A nanobody and its variants against a putative pterin-4-alpha-carbinolamine dehydratase

The target was a putative pterin-4-alpha-carbinolamine dehydratase from Pseudomonadota: MHPDGLDALLQTDWALDADGRAITRSFTFSDFNAAFGFMTRAALVAEKLNHHPEWTNVYKRVDVRLTTHDAGGLSDMDVKLARKMNDFAGQ

The starting binder was a nanobody of 122 residues: EVQLVESGGGLVQPGGSLRLSCAASGFTLSYYYMSWVRQAPGKGLEWIGRITTGGSTKYNPSLKSLVTISRDNSKNTLYLQMNSLRAEDTATYYCARAGSLRDDDIGGMGIWGQGTTVTVSS

Folding the sequences together gives this model.
Amino acid sequence: MHPDGLDALLQTDWALDADGRAITRSFTFSDFNAAFGFMTRAALVAEKLNHHPEWTNVYKRVDVRLTTHDAGGLSDMDVKLARKMNDFAGQ
Amino acid sequence: EVQLVESGGGLVQPGGSLRLSCAASGFTLSYYYMSWVRQAPGKGLEWIGRITTGGSTKYNPSLKSLVTISRDNSKNTLYLQMNSLRAEDTATYYCARAGSLRDDDIGGMGIWGQGTTVTVSS
Repeated sequence: MHPDGLDALLQTDWALDADGRAITRSFTFSDFNAAFGFMTRAALVAEKLNHHPEWTNVYKRVDVRLTTHDAGGLSDMDVKLARKMNDFAGQ
Repeated sequence: EVQLVESGGGLVQPGGSLRLSCAASGFTLSYYYMSWVRQAPGKGLEWIGRITTGGSTKYNPSLKSLVTISRDNSKNTLYLQMNSLRAEDTATYYCARAGSLRDDDIGGMGIWGQGTTVTVSS
């Protein structure tokens, strides 16, 4: 589905995955402390929303995939979390 | 049907310039990371660069000074500008839609065009 605000996210570095049911973005920070701080802030928001990312961290880089399994694709919650992640990364 | 079609190849003199086009159909090109890849005769695939959904570009360091990737969202078209061409730039040039976040992951690119051939020769 195409939740409100998705087009604006896709004008940042969030991209659709191959089947259009998820959005993905890679964030790169100045060091591990910045990357972990980003993940910490994102995790608190994710828990408040009861909506959690699929993600990995290697040193300065955090790779994120957002989808709503029960929706079979994207929902407003994916957009809400992606926006907060952009805010925390300074975008 | 999802499709990528490259055009703009041909014969060009050394030192010349050329702009290749990649027309996307069946999907919105700006929703995906897009790459250019080339293959010289008898050689393997060489990643040229990519453009993100936000318009940020990254290039193979060995080619960075020779190429520029851009896109025109209104035409759903990706471009590769090449300058100061040399005989070793003779190759078939492909555009590809990235299937992963890894910039130079050629194996992760799921949708490819048929390619357009550039020959640099006197």

The site centred on a target loop running from Thr12 to Ala18, flanked by a helix bearing Asp7 and Leu10 and by strands bearing Thr24 to Ser26, Arg61 and Asp63. Of the binder's three recognition loops, CDR1 met the helix and the target loop, CDR2 lay along the start of that loop, and CDR3 reached from its far end to the strands. Residues are numbered sequentially along each chain, not by an antibody scheme. All structures and outcomes were computed, so each verdict reflects a predicted interface score and not a measured affinity. Each design was made from, and compared with, the best so far, called the incumbent.

The first design had aspartate in place of Gly110 in CDR3, and its predicted binding was far stronger. The glycine had made no steady contact, whereas the aspartate grazed target Ala18, and binder Tyr32 gained a hydrogen bond to the backbone of target Asp17. So light a touch suggests a partly indirect benefit, perhaps a steadier loop once the flexible glycine was gone. This design became the incumbent.

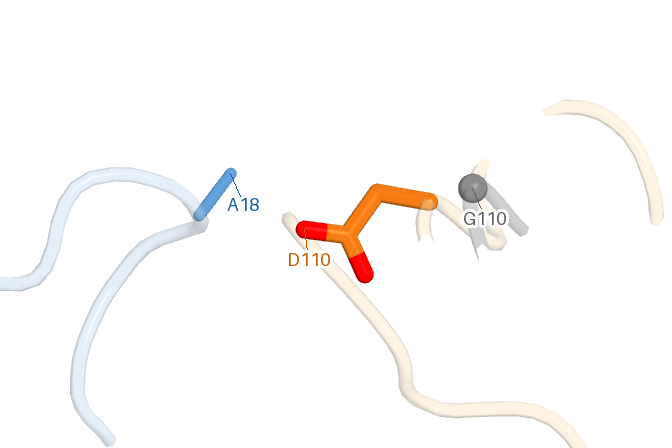
Aspartate in place of Gly110 beside target Ala18, with the old residue in gray, the new in orange and the target in blue. Throughout, dashed lines are the polar contacts of just the one model drawn; the discussion ignores those that don't recur across predictions.

Alanine in place of Thr53 in CDR2, together with alanine in place of Gly99 in CDR3, was far inferior by the score. Thr53 had hydrogen-bonded to the backbone of target Leu10 and Trp14, and Gly99 had shared a backbone hydrogen bond with target Ala18. The variant could not be placed reliably on the target. Either the lost hydroxyl or the methyl added at position 99 could have been responsible.

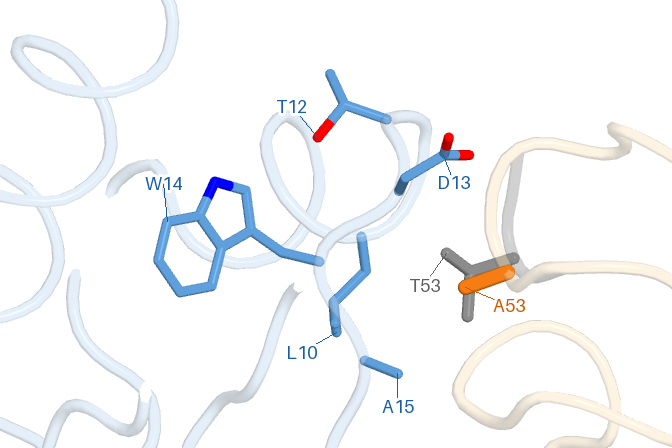
Alanine in place of Thr53, with target Leu10 and Thr12 to Ala15.

The next design combined valine in place of Arg97 with aspartate in place of Leu101, both in CDR3, and the predicted effect was strongly negative. Valine lost the arginine's hydrogen bond to the backbone of target Ala18. Where leucine had rested against target Thr24, Arg25, Ser26 and Asp63, aspartate put a negative charge near that of Asp63. Binder Tyr32 also lost its bond to target Asp17. Both repulsion and lost bonds plausibly contributed.

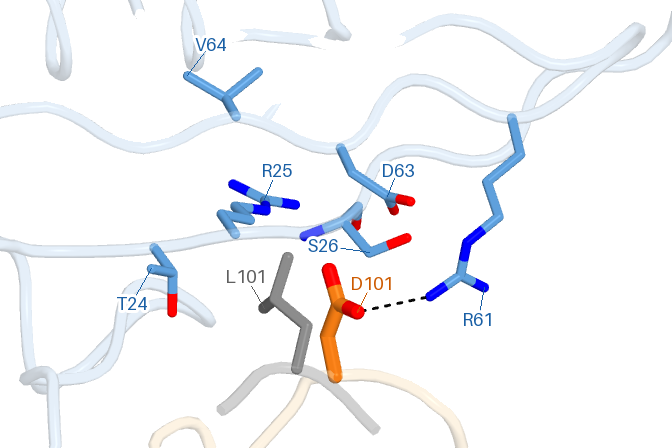
Aspartate in place of Leu101, with target Thr24 to Ser26, Arg61 and Asp63.

With phenylalanine in place of Tyr32 in CDR1 and leucine in place of Gly54 in CDR2, predicted binding was far weaker. Tyr32 had lain against target Leu16 and bonded to the backbone of Asp17, while the Gly54 backbone had bonded to target Asp13. No dependable structure of the complex emerged, and the removal of a hydroxyl could not be separated from the addition of bulk.

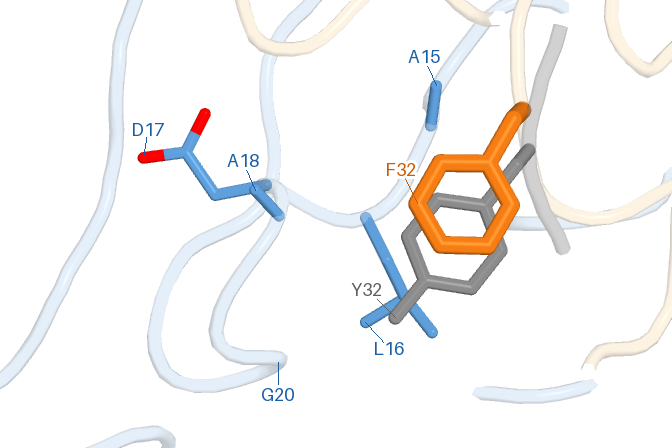
Phenylalanine in place of Tyr32, with target Ala15 to Ala18 and Gly20.

Histidine in place of Thr53 had a large negative predicted effect. Besides its bonds to the target backbone, the threonine had fitted against target Trp14 and Ala15. The variant's position was uncertain, but a likely reading is that an imidazole ring, although able to form hydrogen bonds, could not do so within the same space.

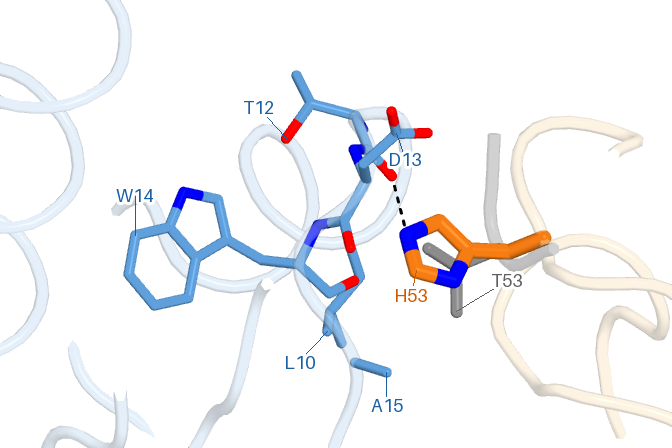
Histidine in place of Thr53, with target Leu10 and Thr12 to Ala15.

A design with alanine in place of Gly54 in CDR2 and glutamate in place of Asp105 in CDR3 was superior by the score. The glycine's backbone bond to target Asp13 gave way to packing of the alanine against Thr12 and Asp13, while binder Tyr31 lost contact with target His2. Position 105 had no steady target partner before or after. The new methyl offers the more visible explanation, though neither mutation was tested alone. Both passed into the incumbent.

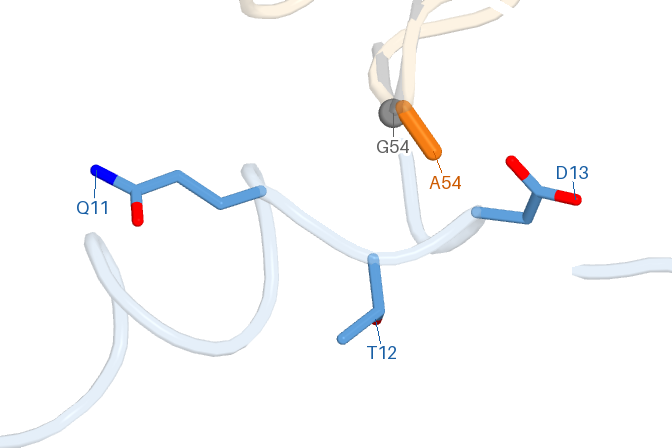
Alanine in place of Gly54, with target Gln11, Thr12 and Asp13.

Predicted binding was weaker with lysine in place of Arg97. The hydrogen bond to the backbone of target Ala18 dwindled to a glancing contact, although binder Tyr31 regained target His2. Since the positive charge was retained, arginine's longer reach and its flat group of hydrogen-bond donors were probably what mattered.

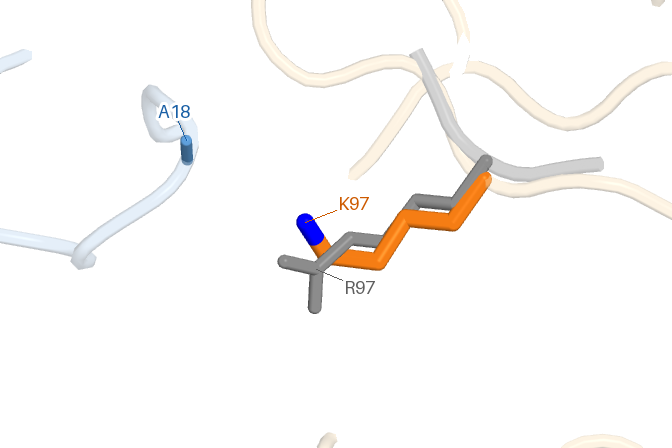
Lysine in place of Arg97, with target Ala18.

Phenylalanine in place of Thr53 proved far inferior by the score. In the incumbent, the threonine bonded to the backbone of target Trp14 and touched Ala15. A phenyl ring is much larger and has no hydroxyl, which may explain why the variant found no convincing fit.

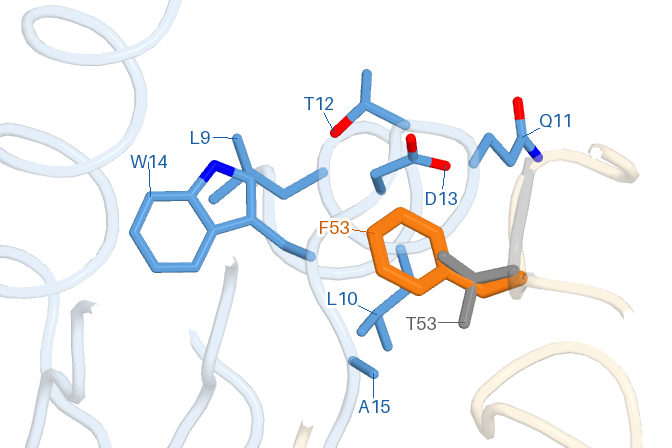
Phenylalanine in place of Thr53, laid onto the earlier design's pose, with target Leu9 to Ala15.

For phenylalanine in place of Tyr31 in CDR1, the predicted effect was strongly negative. The tyrosine had packed against target Leu10 and Leu16, paired its backbone with that of Leu16, and hydrogen-bonded to target Asp7. The variant had no reliable placement. Because only the hydroxyl was removed, its bond to Asp7 appears to have been important.

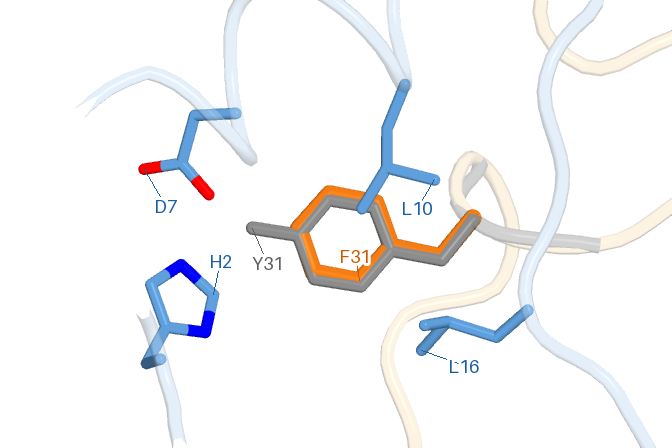
Phenylalanine in place of Tyr31, laid onto the earlier design's pose, with target His2, Asp7, Leu10 and Leu16.

Alanine in place of Thr53, now paired with proline in place of Asp110, gave far weaker predicted binding. Thr53 had engaged target Trp14 and Ala15, and Asp110 had rested on target Ala18; the new arrangement was too uncertain to read. Proline may have distorted CDR3, but the missing threonine hydroxyl could equally have caused the decline.

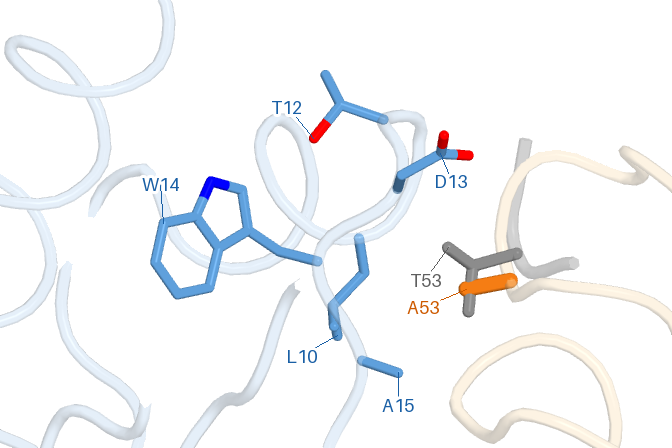
Alanine in place of Thr53, with target Leu10 and Thr12 to Ala15.

The design with lysine in place of Tyr32 was far inferior by the score. The tyrosine had covered target Leu16 and bonded to the backbone of Asp17, and without it the complex was poorly defined. A flexible, charged chain was presumably a poor substitute for an aromatic face against leucine.

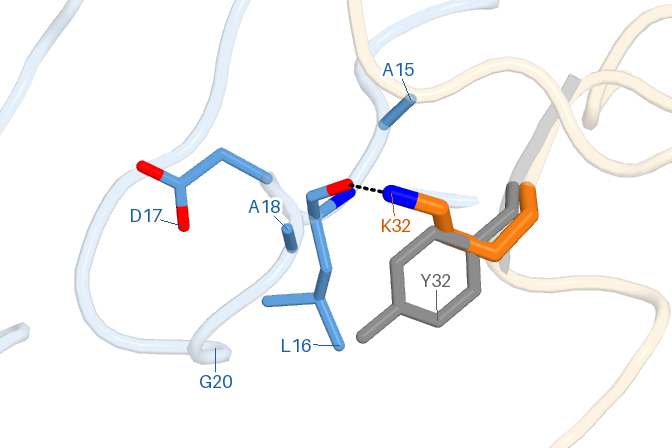
Lysine in place of Tyr32, with target Ala15 to Ala18 and Gly20.

Tyrosine in place of Leu101 had a negative predicted effect. It kept the leucine's contacts with target Thr24 and Asp63 but lost those with Arg25 and Ser26. The larger side chain thus engaged less of the strands, suggesting that a branched aliphatic shape suited this surface better than a flat ring.

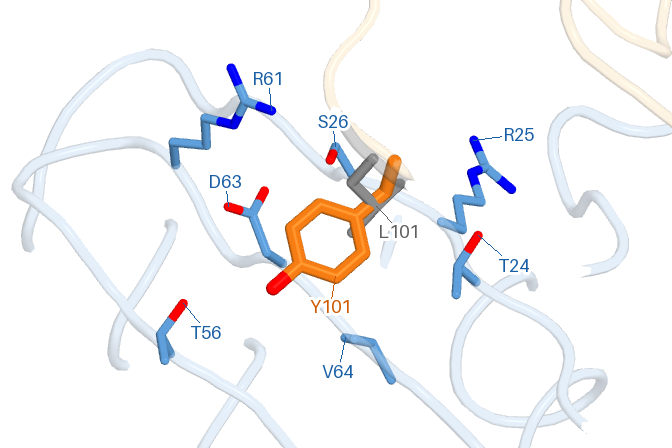
Tyrosine in place of Leu101, with target Thr24 to Ser26, Arg61 and Asp63.

With proline in place of Asp103 in CDR3, predicted binding was stronger. Neither residue made steady contact with the target, but the backbone of nearby binder Leu101 gained a hydrogen bond to target Arg61. Proline restricts backbone rotation and may have held the loop in a shape suited to that bond. The mutation was carried forward.

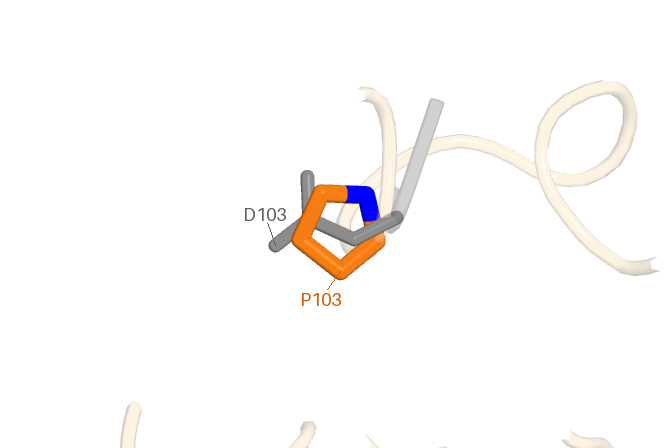
Proline in place of Asp103, with no target residue near enough to be drawn.

Methionine in place of Thr53 made predicted binding far weaker. In this incumbent, the threonine bonded to the backbone of target Leu10, Asp13 and Trp14 and nestled against Trp14 and Ala15. The variant yielded no trustworthy arrangement, and its long, nonpolar side chain was unlikely to reproduce those short polar links.

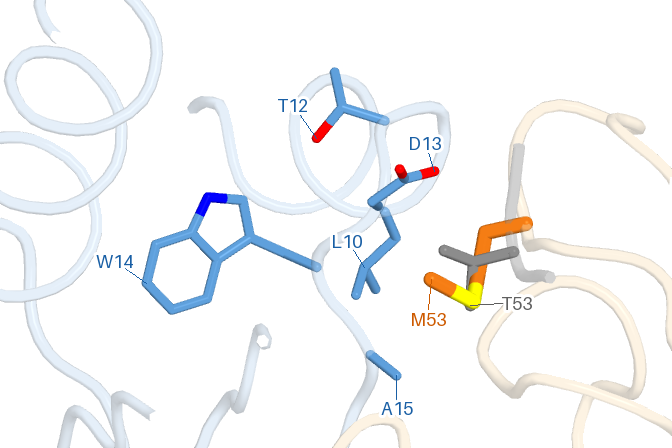
Methionine in place of Thr53, with target Leu10 and Thr12 to Ala15.

The predicted effect of threonine in place of Tyr31 was large and negative. Tyrosine had spanned target His2, Leu10 and Leu16 while bonding to Asp7, and the variant could not be positioned with confidence. Threonine retained a hydroxyl, but on a much shorter side chain. Together with the phenylalanine result, this suggests that the site needed a hydroxyl held at the far end of a ring.

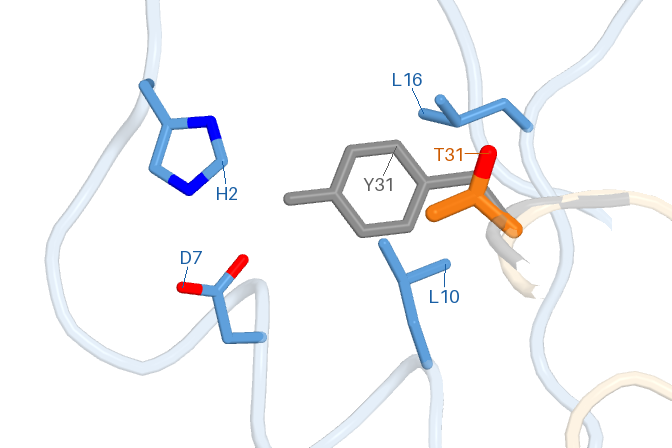
Threonine in place of Tyr31, with target His2, Asp7, Leu10 and Leu16.

Aspartate in place of Thr53 was far inferior by the score. The threonine's bonds to the backbone of target Leu10, Asp13 and Trp14 gave way to an unresolved interface. Aspartate is small and polar, so bulk alone seems not to explain the losses at this position. Its carboxylate cannot donate a hydrogen bond and would be expected to sit poorly among backbone carbonyls.

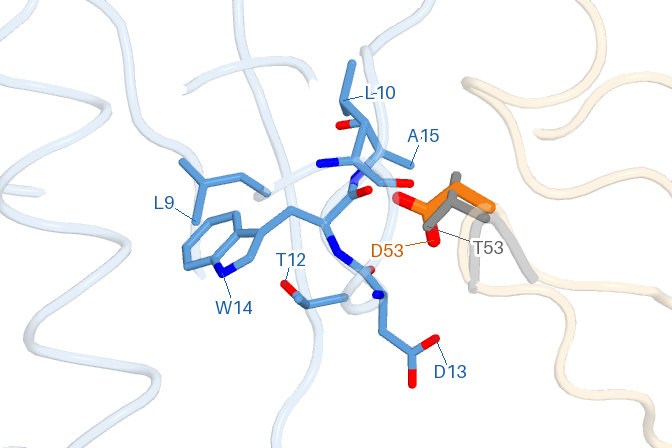
Aspartate in place of Thr53, laid onto the earlier design's pose, with target Leu9, Leu10 and Thr12 to Ala15.

Tryptophan in place of Arg97 led to weaker predicted binding. The indole lay against target Ala18 but did not keep the arginine's hydrogen bond to its backbone, and binder Leu101 lost its bond to target Arg61. Packing apparently did not repay the loss of these directional contacts.

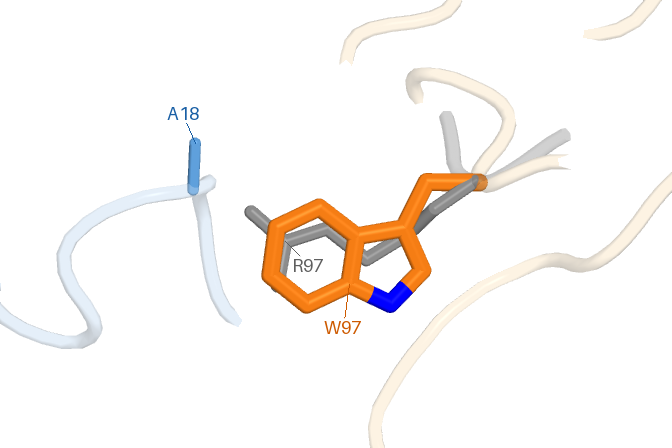
Tryptophan in place of Arg97, with target Ala18.

Isoleucine in place of Thr28 in CDR1 had a positive predicted effect, and this design became the incumbent. Neither side chain touched the target steadily, so the contacts do not explain the gain.

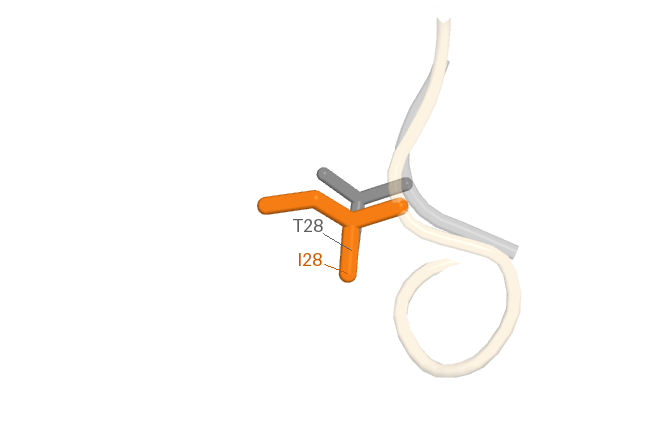
Isoleucine in place of Thr28, with no target residue near enough to be drawn.

That design was the best overall. It carried Ile28, Ala54, Pro103, Glu105 and Asp110, had a confidently predicted interface, and was far superior to the start by the score. Its sequence was: EVQLVESGGGLVQPGGSLRLSCAASGFILSYYYMSWVRQAPGKGLEWIGRITTAGSTKYNPSLKSLVTISRDNSKNTLYLQMNSLRAEDTATYYCARAGSLRPDEIGGMDIWGQGTTVTVSS

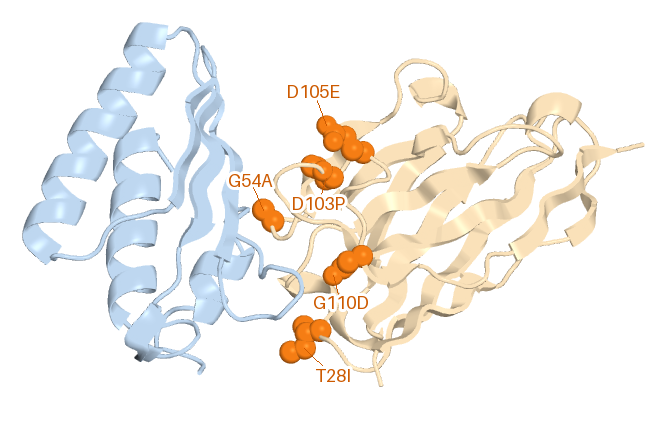
The whole final complex, with the target in pale blue, the binder in pale orange and the side chains that differ from the start as orange spheres.

The predictions favored a binder that hydrogen-bonded to the backbone of the target loop and packed closely on either side. In CDR1, this meant tyrosine at position 31 to reach target Asp7 and cover Leu10 and Leu16, and tyrosine at 32 against Leu16. In CDR2, it meant threonine at 53 as a compact hydrogen-bond donor, beside a small residue at 54. In CDR3, it meant arginine at 97 for the backbone of target Ala18, leucine at 101 for the strands, and aspartate rather than glycine at 110. Binder Tyr33 and Thr52 also bonded to target Asp13, and binder Ser100 to target Thr24, but these positions were not varied.

The predictions disfavored large or charged residues at binder position 53, loss of the ring or hydroxyl at 31, lysine at 32, lysine or tryptophan at 97, and tyrosine at 101. An acid facing target Asp63 and bulk at binder position 54 were also suspect, though each appeared only in a paired mutation. On the whole, they favored leaving the principal contacting side chains intact and making changes beside them, including Pro103 and Ile28, which had no steady contact with the target.